# Mutating a nanobody against UPF0147 protein GACE_1992

The target is the archaeal UPF0147 protein GACE_1992.

Target sequence: MNEVLETLDRIIHDDSVPRNVRKTAGEIKEDLLAGGDISLKAASAISILEDLSADPNLPMHVRTMIWNLVSNLERLTVQ

Starting nanobody, numbered sequentially along the chain: EVQLVESGGGLVQPGGSLRLSCAASGFHFRYFYMSWVRQAPGKGLEWVAVISTDSDEIDYVDSVKGRFTISRDNAKKSLYLQMNSLRAEDTAVYYCARTIQFDISVPVPEDIVRGQGTLVTVSS

A model of the two together, with the target as the first chain:
């Protein structure tokens, strides 16, 4: 959880990241912090992030940041 | 597979109105900025309007301000363009497009994710 939240914070505060990606990271963070079924929320976040990472106009360094976040989120879907 | 399907185009007289619709599927519509872009005969792609994920940020190209209104319904995965006071120079193919940037001062990317388009012809 802490790794995921730290990665989300890096994305949220990085002005080189497109605005909609930063807004999405903020919503994912709020959703995870609200509790409930963390595994389901992580799976939903992964699905959203995969859509964003596939956009041809996304900068490569942002795509790499998203893939790292997805890797961390996958740990929350196990258990 | 991303799908964007535009509808509502047609032939209309100057001063008339049209409402374009776009049905989106195959992606998480709510998390993308959306736009209308158009292509007049023999010209490149031009921004018309852009709307943020929750509609709190909207912008228009100057030539359509006050005449066109972009809106979205995230529950229906739909994007709309209300076009009023149409002019001959509005004649174009109109595309529903998905975008990650909110800056219409930058040219439309040629590889912007968009549908097949709907033709709007404004002619007397």
């Amino acid at each position: 959880m802490n790794e995921v939240l730290e990665t989300l914070d890096r994305i949220i505060h990085d002005d080189s990241v497109p605005r909609n990606v930063r807004k999405t990271a903020g919503e994912i963070k709020e959703d995870l912090l609200a509790g409930g079924d963390i595994s389901l929320k992580a799976a939903s976040a992964i699905s959203i992030l995969e859509d964003l990472s596939a956009d041809p106009n996304l900068p490569m360094h942002v795509r790499t940041m998203i893939w790292n976040l997805v890797s961390n989120l996958e740990r929350l879907t196990v258990q | 597979e991303v799908q964007l399907v535009e509808s509502g185009g047609g032939l209309v007289q100057p001063g008339g109105s049209l409402r374009l619709s776009c049905a989106a599927s195959g992606f998480h519509f709510r998390y993308f900025y959306m736009s209308w872009v158009r292509q007049a005969p023999g010209k490149g792609l031009e921004w018309v309007a852009v709307i943020s994920t929750d509609s709190d940020e909207i912008d228009y190209v100057d030539s359509v301000k006050g005449r066109f209104t972009i809106s979205r319904d995230n529950a229906k995965k739909s994007l709309y363009l209300q076009m009023n006071s149409l002019r001959a120079e509005d004649t174009a193919v109109y595309y529903c497009a998905r975008t990650i940037q909110f800056d219409i001062s930058v040219p439309v990317p040629e590889d912007i994710v968009r549908g097949q388009g709907t033709l709007v012809t404004v002619s007397s």

All structures and binding effects here are computed rather than measured, so they may be mistaken.

## 1. Y31N/F32N/D111I

In the binder's CDR1, Y31 rests on target T24 and I48 and makes a backbone hydrogen bond to N20, while F32 lies against target D51 and L52. In CDR3, D111 touches target P56 and hydrogen-bonds to N57. What happens when all three change?

Result: The mutant is predicted to bind far more weakly, and no reliable bound arrangement emerges. Losing two aromatic rings is a plausible cause, though the three effects cannot be separated.

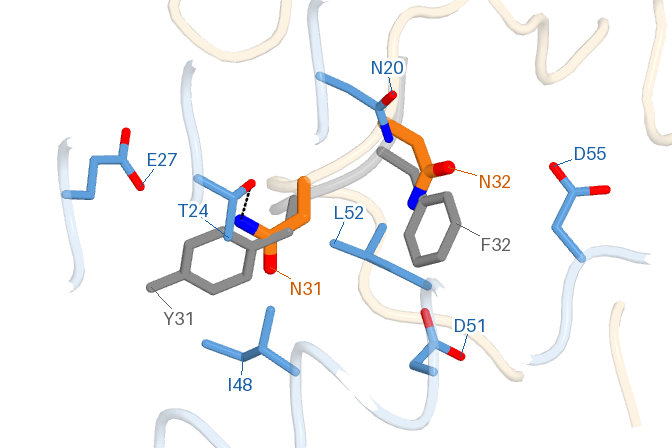
Y31N and F32N near target N20, T24, I48, D51 and L52, with old side chains gray, new ones orange and target residues blue. Here and below, any dashes link polar atoms that lie close in one sampled model; the text follows the consensus of the predictions, so the two can differ.

## 2. I100S

Binder I100, in CDR3, sits against target N20, D55, N57 and L58. How does a small, polar serine fare there?

Result: It is predicted to bind more weakly. Serine touches target P18 and hydrogen-bonds to D55, but binder R98 loses its salt bridge to that aspartate. The new bond probably cannot replace isoleucine's nonpolar bulk.

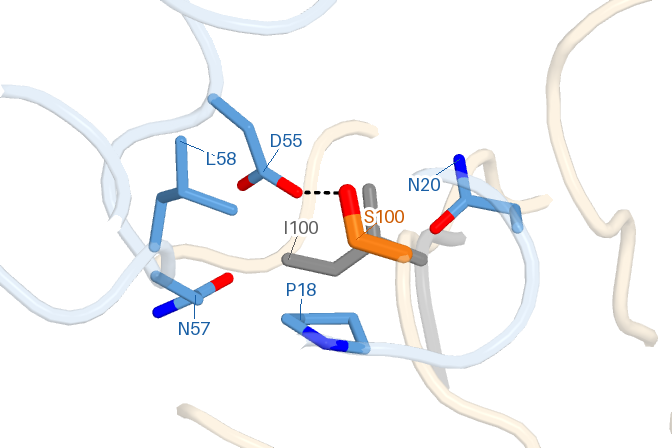
I100S among target P18, N20, D55, N57 and L58.

## 3. F102L/P109S/D111N

In CDR3, F102 grazes target R19, P109 leans on target N57, and D111 contacts target P56 and N57. What follows from replacing them together?

Result: This combination is predicted to bind more weakly. S109 hydrogen-bonds to target N57, while L102 and N111 make only marginal contact. Elsewhere, binder D56 loses its salt bridge to target K23. No single mutation can be blamed.

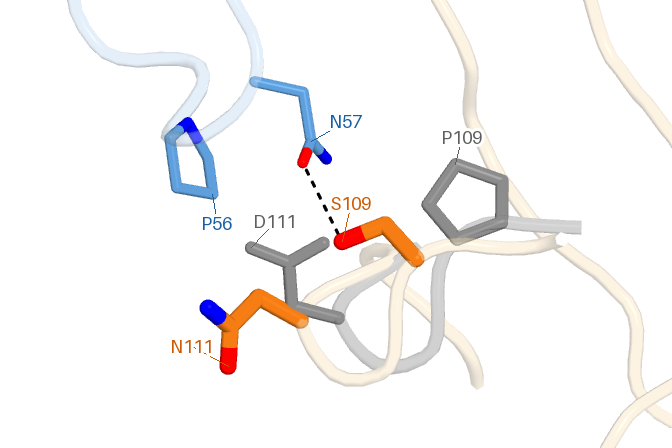
D111N and P109S beside target P56 and N57.

## 4. D111N

What does D111N do alone, removing the charge from the binder residue that touches target P56 and hydrogen-bonds to N57?

Result: The mutant is predicted to bind more tightly and becomes the parent sequence. N111 only brushes those two residues, so contacts do not explain the gain. Shedding a negative charge near target D55 may help. The loss in mutant 3 therefore seems to involve F102L, P109S or both.

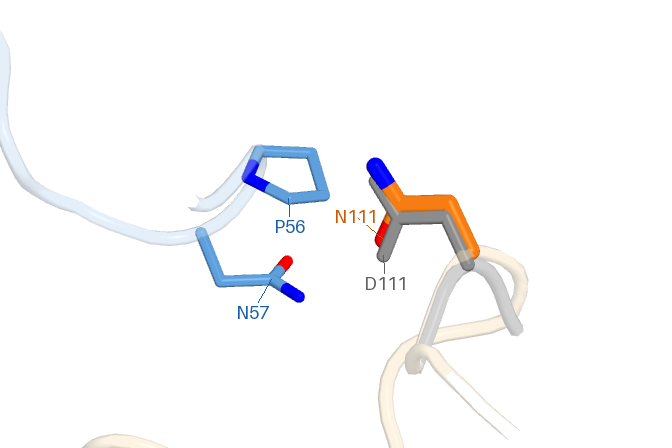
D111N beside target P56 and N57.

## 5. I100L

Does the branching of binder I100 matter where it meets target N20, D55, N57 and L58?

Result: With leucine, the nanobody is predicted to bind about as tightly, and the parent sequence keeps isoleucine. L100 contacts target P18, N20, D55 and L58, and its backbone hydrogen-bonds to that of N20. Either shape apparently supplies similar hydrophobic bulk.

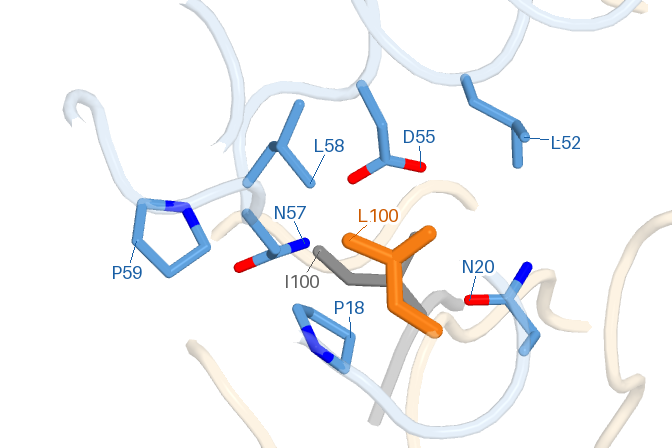
I100L among target P18, N20, L52, D55, N57 and L58.

## 6. F32R/Y33D/I100R

Binder F32 covers target D51 and L52, its CDR1 neighbor Y33 lies on target R19 and N20, and I100 reaches the target loop around L58. What if all three become charged?

Result: The mutant is predicted to bind much more weakly and cannot be placed reliably on the target. Arginines may be poorly suited to sites beside target leucines, but no mutation is isolated here.

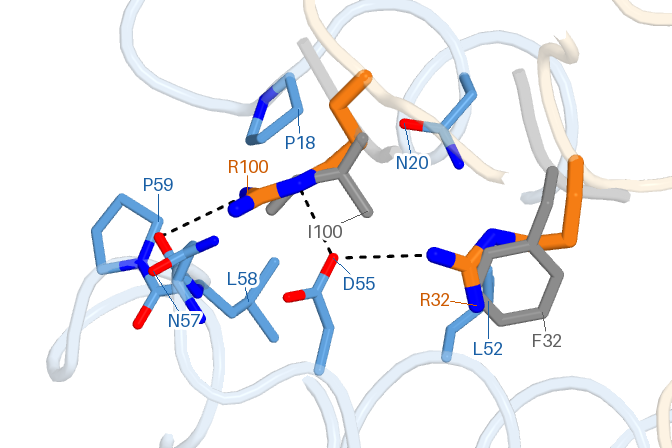
I100R and F32R near target P18, N20, L52, D55 and L58.

## 7. D56L

In CDR2, binder D56 forms a salt bridge with target K23. What is the effect of a leucine here?

Result: The nanobody is predicted to bind more weakly. L56 finds no lasting contact, and binder E57 also loses its bridge to K23. This lysine likely favors an acidic partner over a nonpolar one.

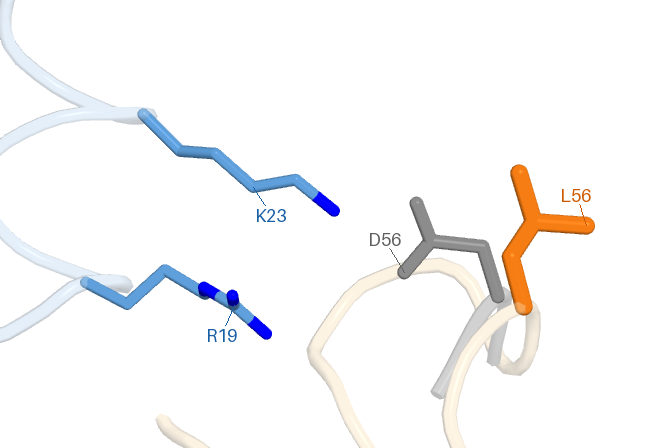
D56L near target R19 and K23.

## 8. R30L/S52R/D54S

In CDR1, R30 pairs with target E27. In CDR2, S52 skims target K23 and D54 forms a salt bridge with it. How does the binder respond to rearranging these charges?

Result: It is predicted to bind far more weakly, with no dependable model of the complex. Removing an acid and adding an arginine near target R19 and K23 could cause repulsion, although the individual effects are unknown.

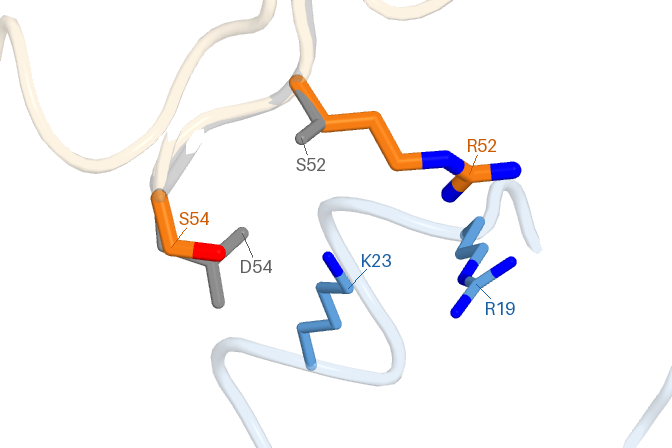
S52R and D54S near target R19 and K23, with the mutant overlaid on the earlier design's pose.

## 9. I100G

What if binder position 100 has no side chain to set against target N20, D55, N57 and L58?

Result: The glycine mutant is predicted to bind more weakly. G100 scarcely reaches the target, and the bridge from binder R98 to target D55 disappears, as it did with serine. Both results suggest that this site needs filling.

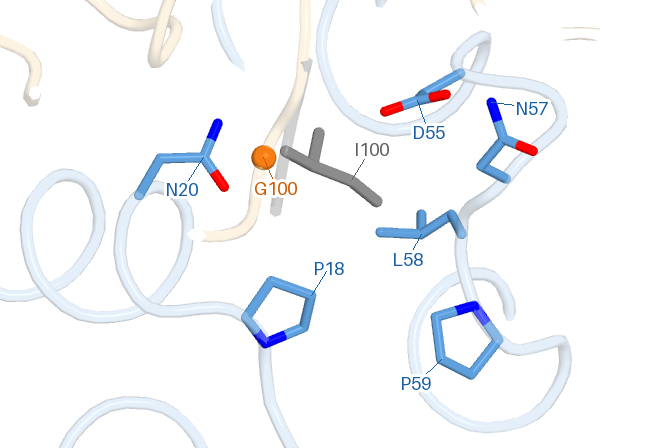
I100G among target P18, N20, D55, N57 and L58.

## 10. Y33D

Binder Y33 lays its ring against target R19 and N20. What does aspartate do here on its own?

Result: Predicted to bind more tightly, this mutant becomes the parent sequence, now carrying Y33D/D111N. D33 only grazes the same two residues, while binder I100 gains contact with target P18 and binder E57 loses its bridge to target K23. An acid may suit this positive patch even without a salt bridge of its own. The arginines now look the likelier problem in mutant 6.

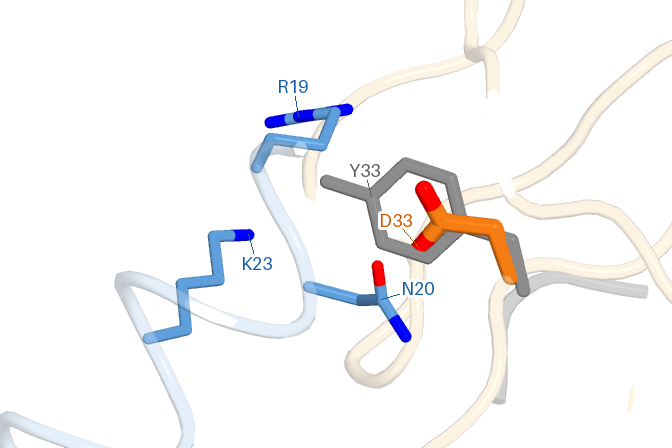
Y33D near target R19, N20 and K23.

## 11. R30H/Y31W/S52W

Binder R30 pairs with target E27, Y31 contacts target N20, T24 and I48, and S52 lightly touches target R19 and K23. What comes of a histidine and two tryptophans?

Result: The mutant is predicted to bind much more weakly. H30 has no stable partner, and W31 stays on target T24 and I48 but loses the backbone hydrogen bond to N20. W52 lies against target R19, which trades its salt bridge with binder E57 for one with D33. The large rings may distort the fit, but their separate effects are untested.

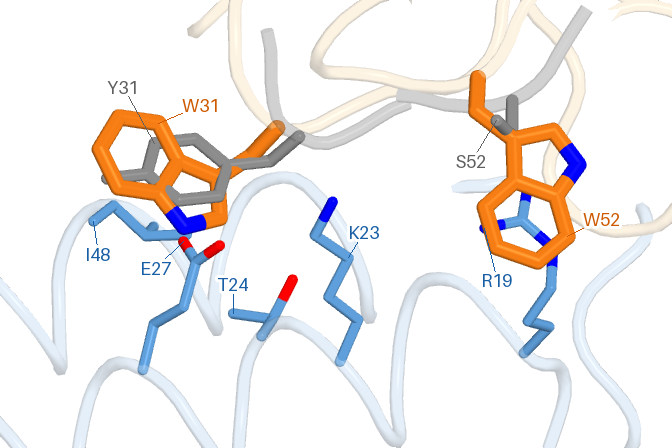
Y31W and S52W near target R19, K23, T24, E27 and I48.

## 12. F27E

Binder F27, in CDR1, only skims target D51. Does glutamate make a difference?

Result: The nanobody is predicted to bind about as tightly as before, so F27 stays. The new glutamate makes no lasting contact. Binder R98 shifts its salt bridge from target D55 to D51, and binder H28 loses its backbone hydrogen bond to D51. These changes may roughly balance.

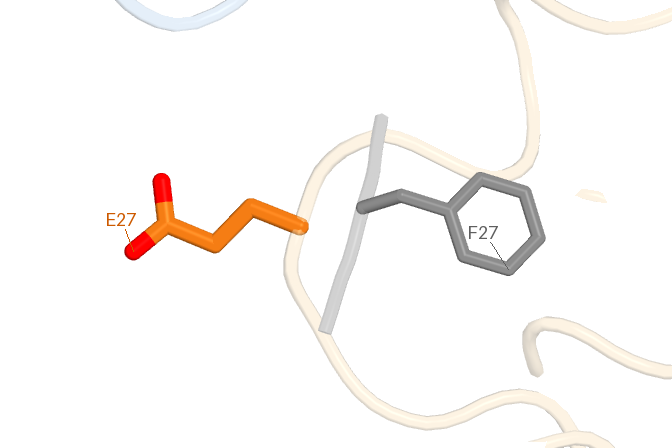
F27E, with the old binder overlaid on the new pose and no target residue near enough to draw.

## 13. I100F/F102L/I104L

In the parent sequence's CDR3, I100 now touches target P18, D55 and L58, F102 rests on target R19, and I104 has no regular partner. What happens when these hydrophobic side chains change shape?

Result: The mutant is predicted to bind more tightly, and all three mutations enter the parent sequence. F100 keeps isoleucine's contacts and adds target N20, V21, L52 and N57. L102 only brushes target R19, L104 makes no steady contact, and binder N111 gains a backbone hydrogen bond to target N57. The ring may fill its site more completely, though I100F is never tested alone.

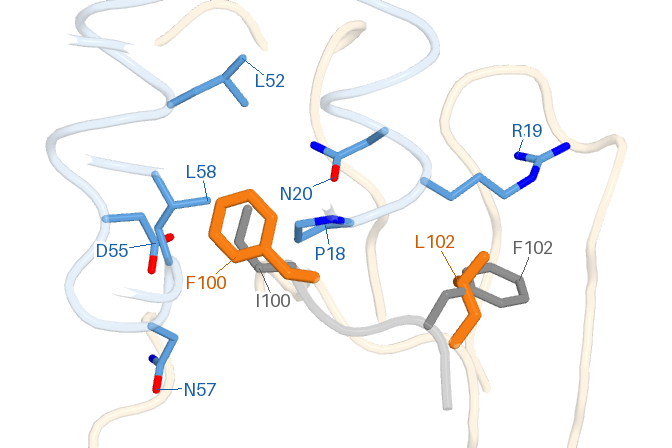
I100F and F102L among target P18, R19, N20, L52, D55, N57 and L58.

## 14. E57S

In CDR2, binder E57 lies along target R19 and forms a salt bridge with it. How does serine compare?

Result: This mutant is predicted to bind about equally well and is not carried forward. S57 hardly reaches R19, so the bridge appears dispensable, perhaps because other binder acids remain nearby.

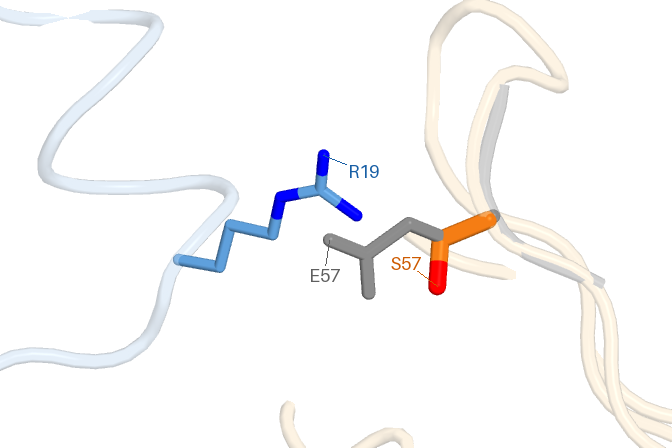
E57S beside target R19.

## 15. Y31L

Binder Y31 spans target T24 and I48 and makes a backbone hydrogen bond to N20. What changes with leucine, which is hydrophobic but has no ring?

Result: The nanobody is predicted to bind far more weakly. L31 keeps the backbone bond and the I48 contact but no longer rests on T24, and binder H28 loses its hydrogen bond to target S47. Tyrosine's particular size and shape probably help seat CDR1 across this helical surface.

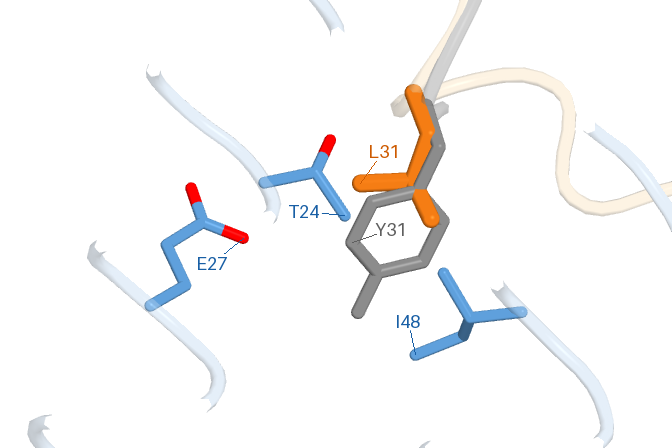
Y31L near target T24, E27 and I48.

## 16. F27L

What does leucine do in place of binder F27, which makes only glancing contact with target D51?

Result: The mutant is predicted to bind more weakly. L27 touches D51 just as lightly, while binder H28 stops packing against that aspartate and binder R98 gains a salt bridge to it. A shift in CDR1 is possible, but the contacts do not clearly explain why glutamate is tolerated here and leucine is not.

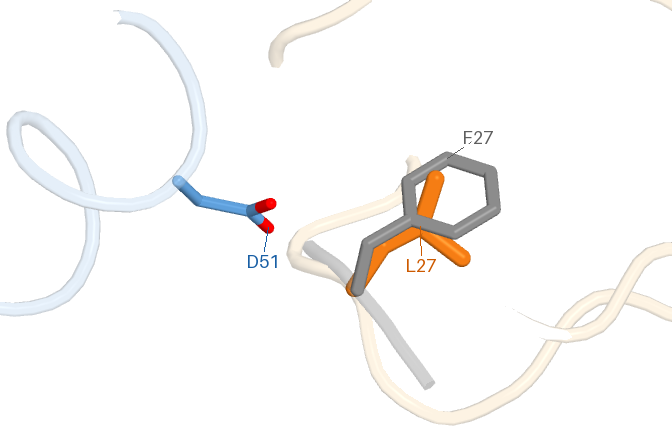
F27L near target D51.

## 17. R30K

Binder R30 forms a salt bridge with target E27. What if lysine carries the positive charge instead?

Result: It is predicted to bind about as tightly, and the parent sequence keeps arginine. K30 holds no stable contact, which suggests that this bridge contributes little.

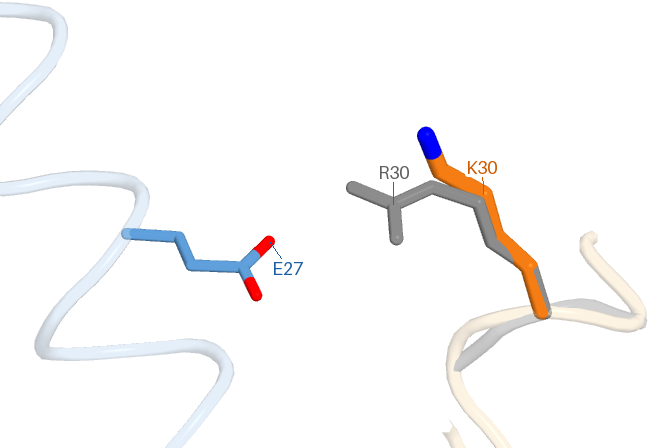
R30K beside target E27.

## The final design

The best design is mutant 13, which carries Y33D/I100F/F102L/I104L/D111N. It is predicted to bind far more tightly than the starting nanobody, and its interface is modelled with confidence.

Final sequence: EVQLVESGGGLVQPGGSLRLSCAASGFHFRYFDMSWVRQAPGKGLEWVAVISTDSDEIDYVDSVKGRFTISRDNAKKSLYLQMNSLRAEDTAVYYCARTFQLDLSVPVPENIVRGQGTLVTVSS

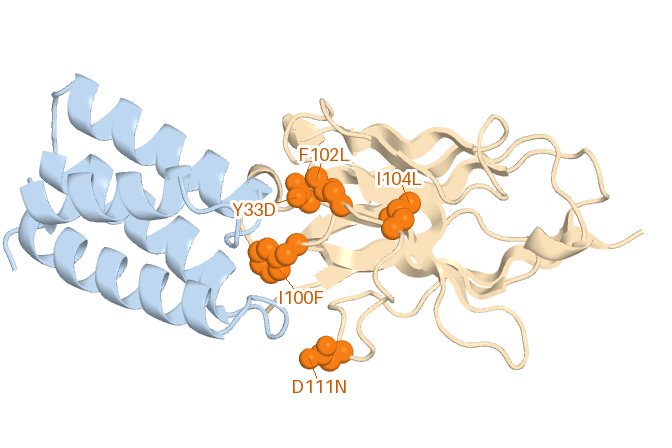
The whole final complex, with the target pale blue, the binder pale orange and side chains that differ from the start as orange spheres.

## What does this target want from a binder?

The predictions favor an aromatic core. Binder Y31 spans target T24 and I48, and it has the strongest evidence from a single mutation. H28 hydrogen-bonds to target S47 and D51, and F32 covers target D51 and L52, though neither is tested alone. Binder position 100 favors hydrophobic bulk among target P18, V21, L52 and L58. Isoleucine and leucine are comparable, and phenylalanine belongs to the best combination.

Facing target R19 and K23, the predictions favor acids at binder positions 33 and 56. Binder D54 also pairs with K23, while E57 is replaceable. Along the target loop from D55 to L58, binder R98, P109 and V113 supply contacts, and neutral asparagine is preferred to aspartate at binder position 111.

The predictions argue against serine or glycine at binder position 100 and leucine at 27, 31 or 56. Arginine at 32, 52 or 100 is also suspect, though only from combined mutations. A modelled salt bridge is an uncertain guide by itself, since those of binder R30 and E57 can each be lost with little change in predicted binding.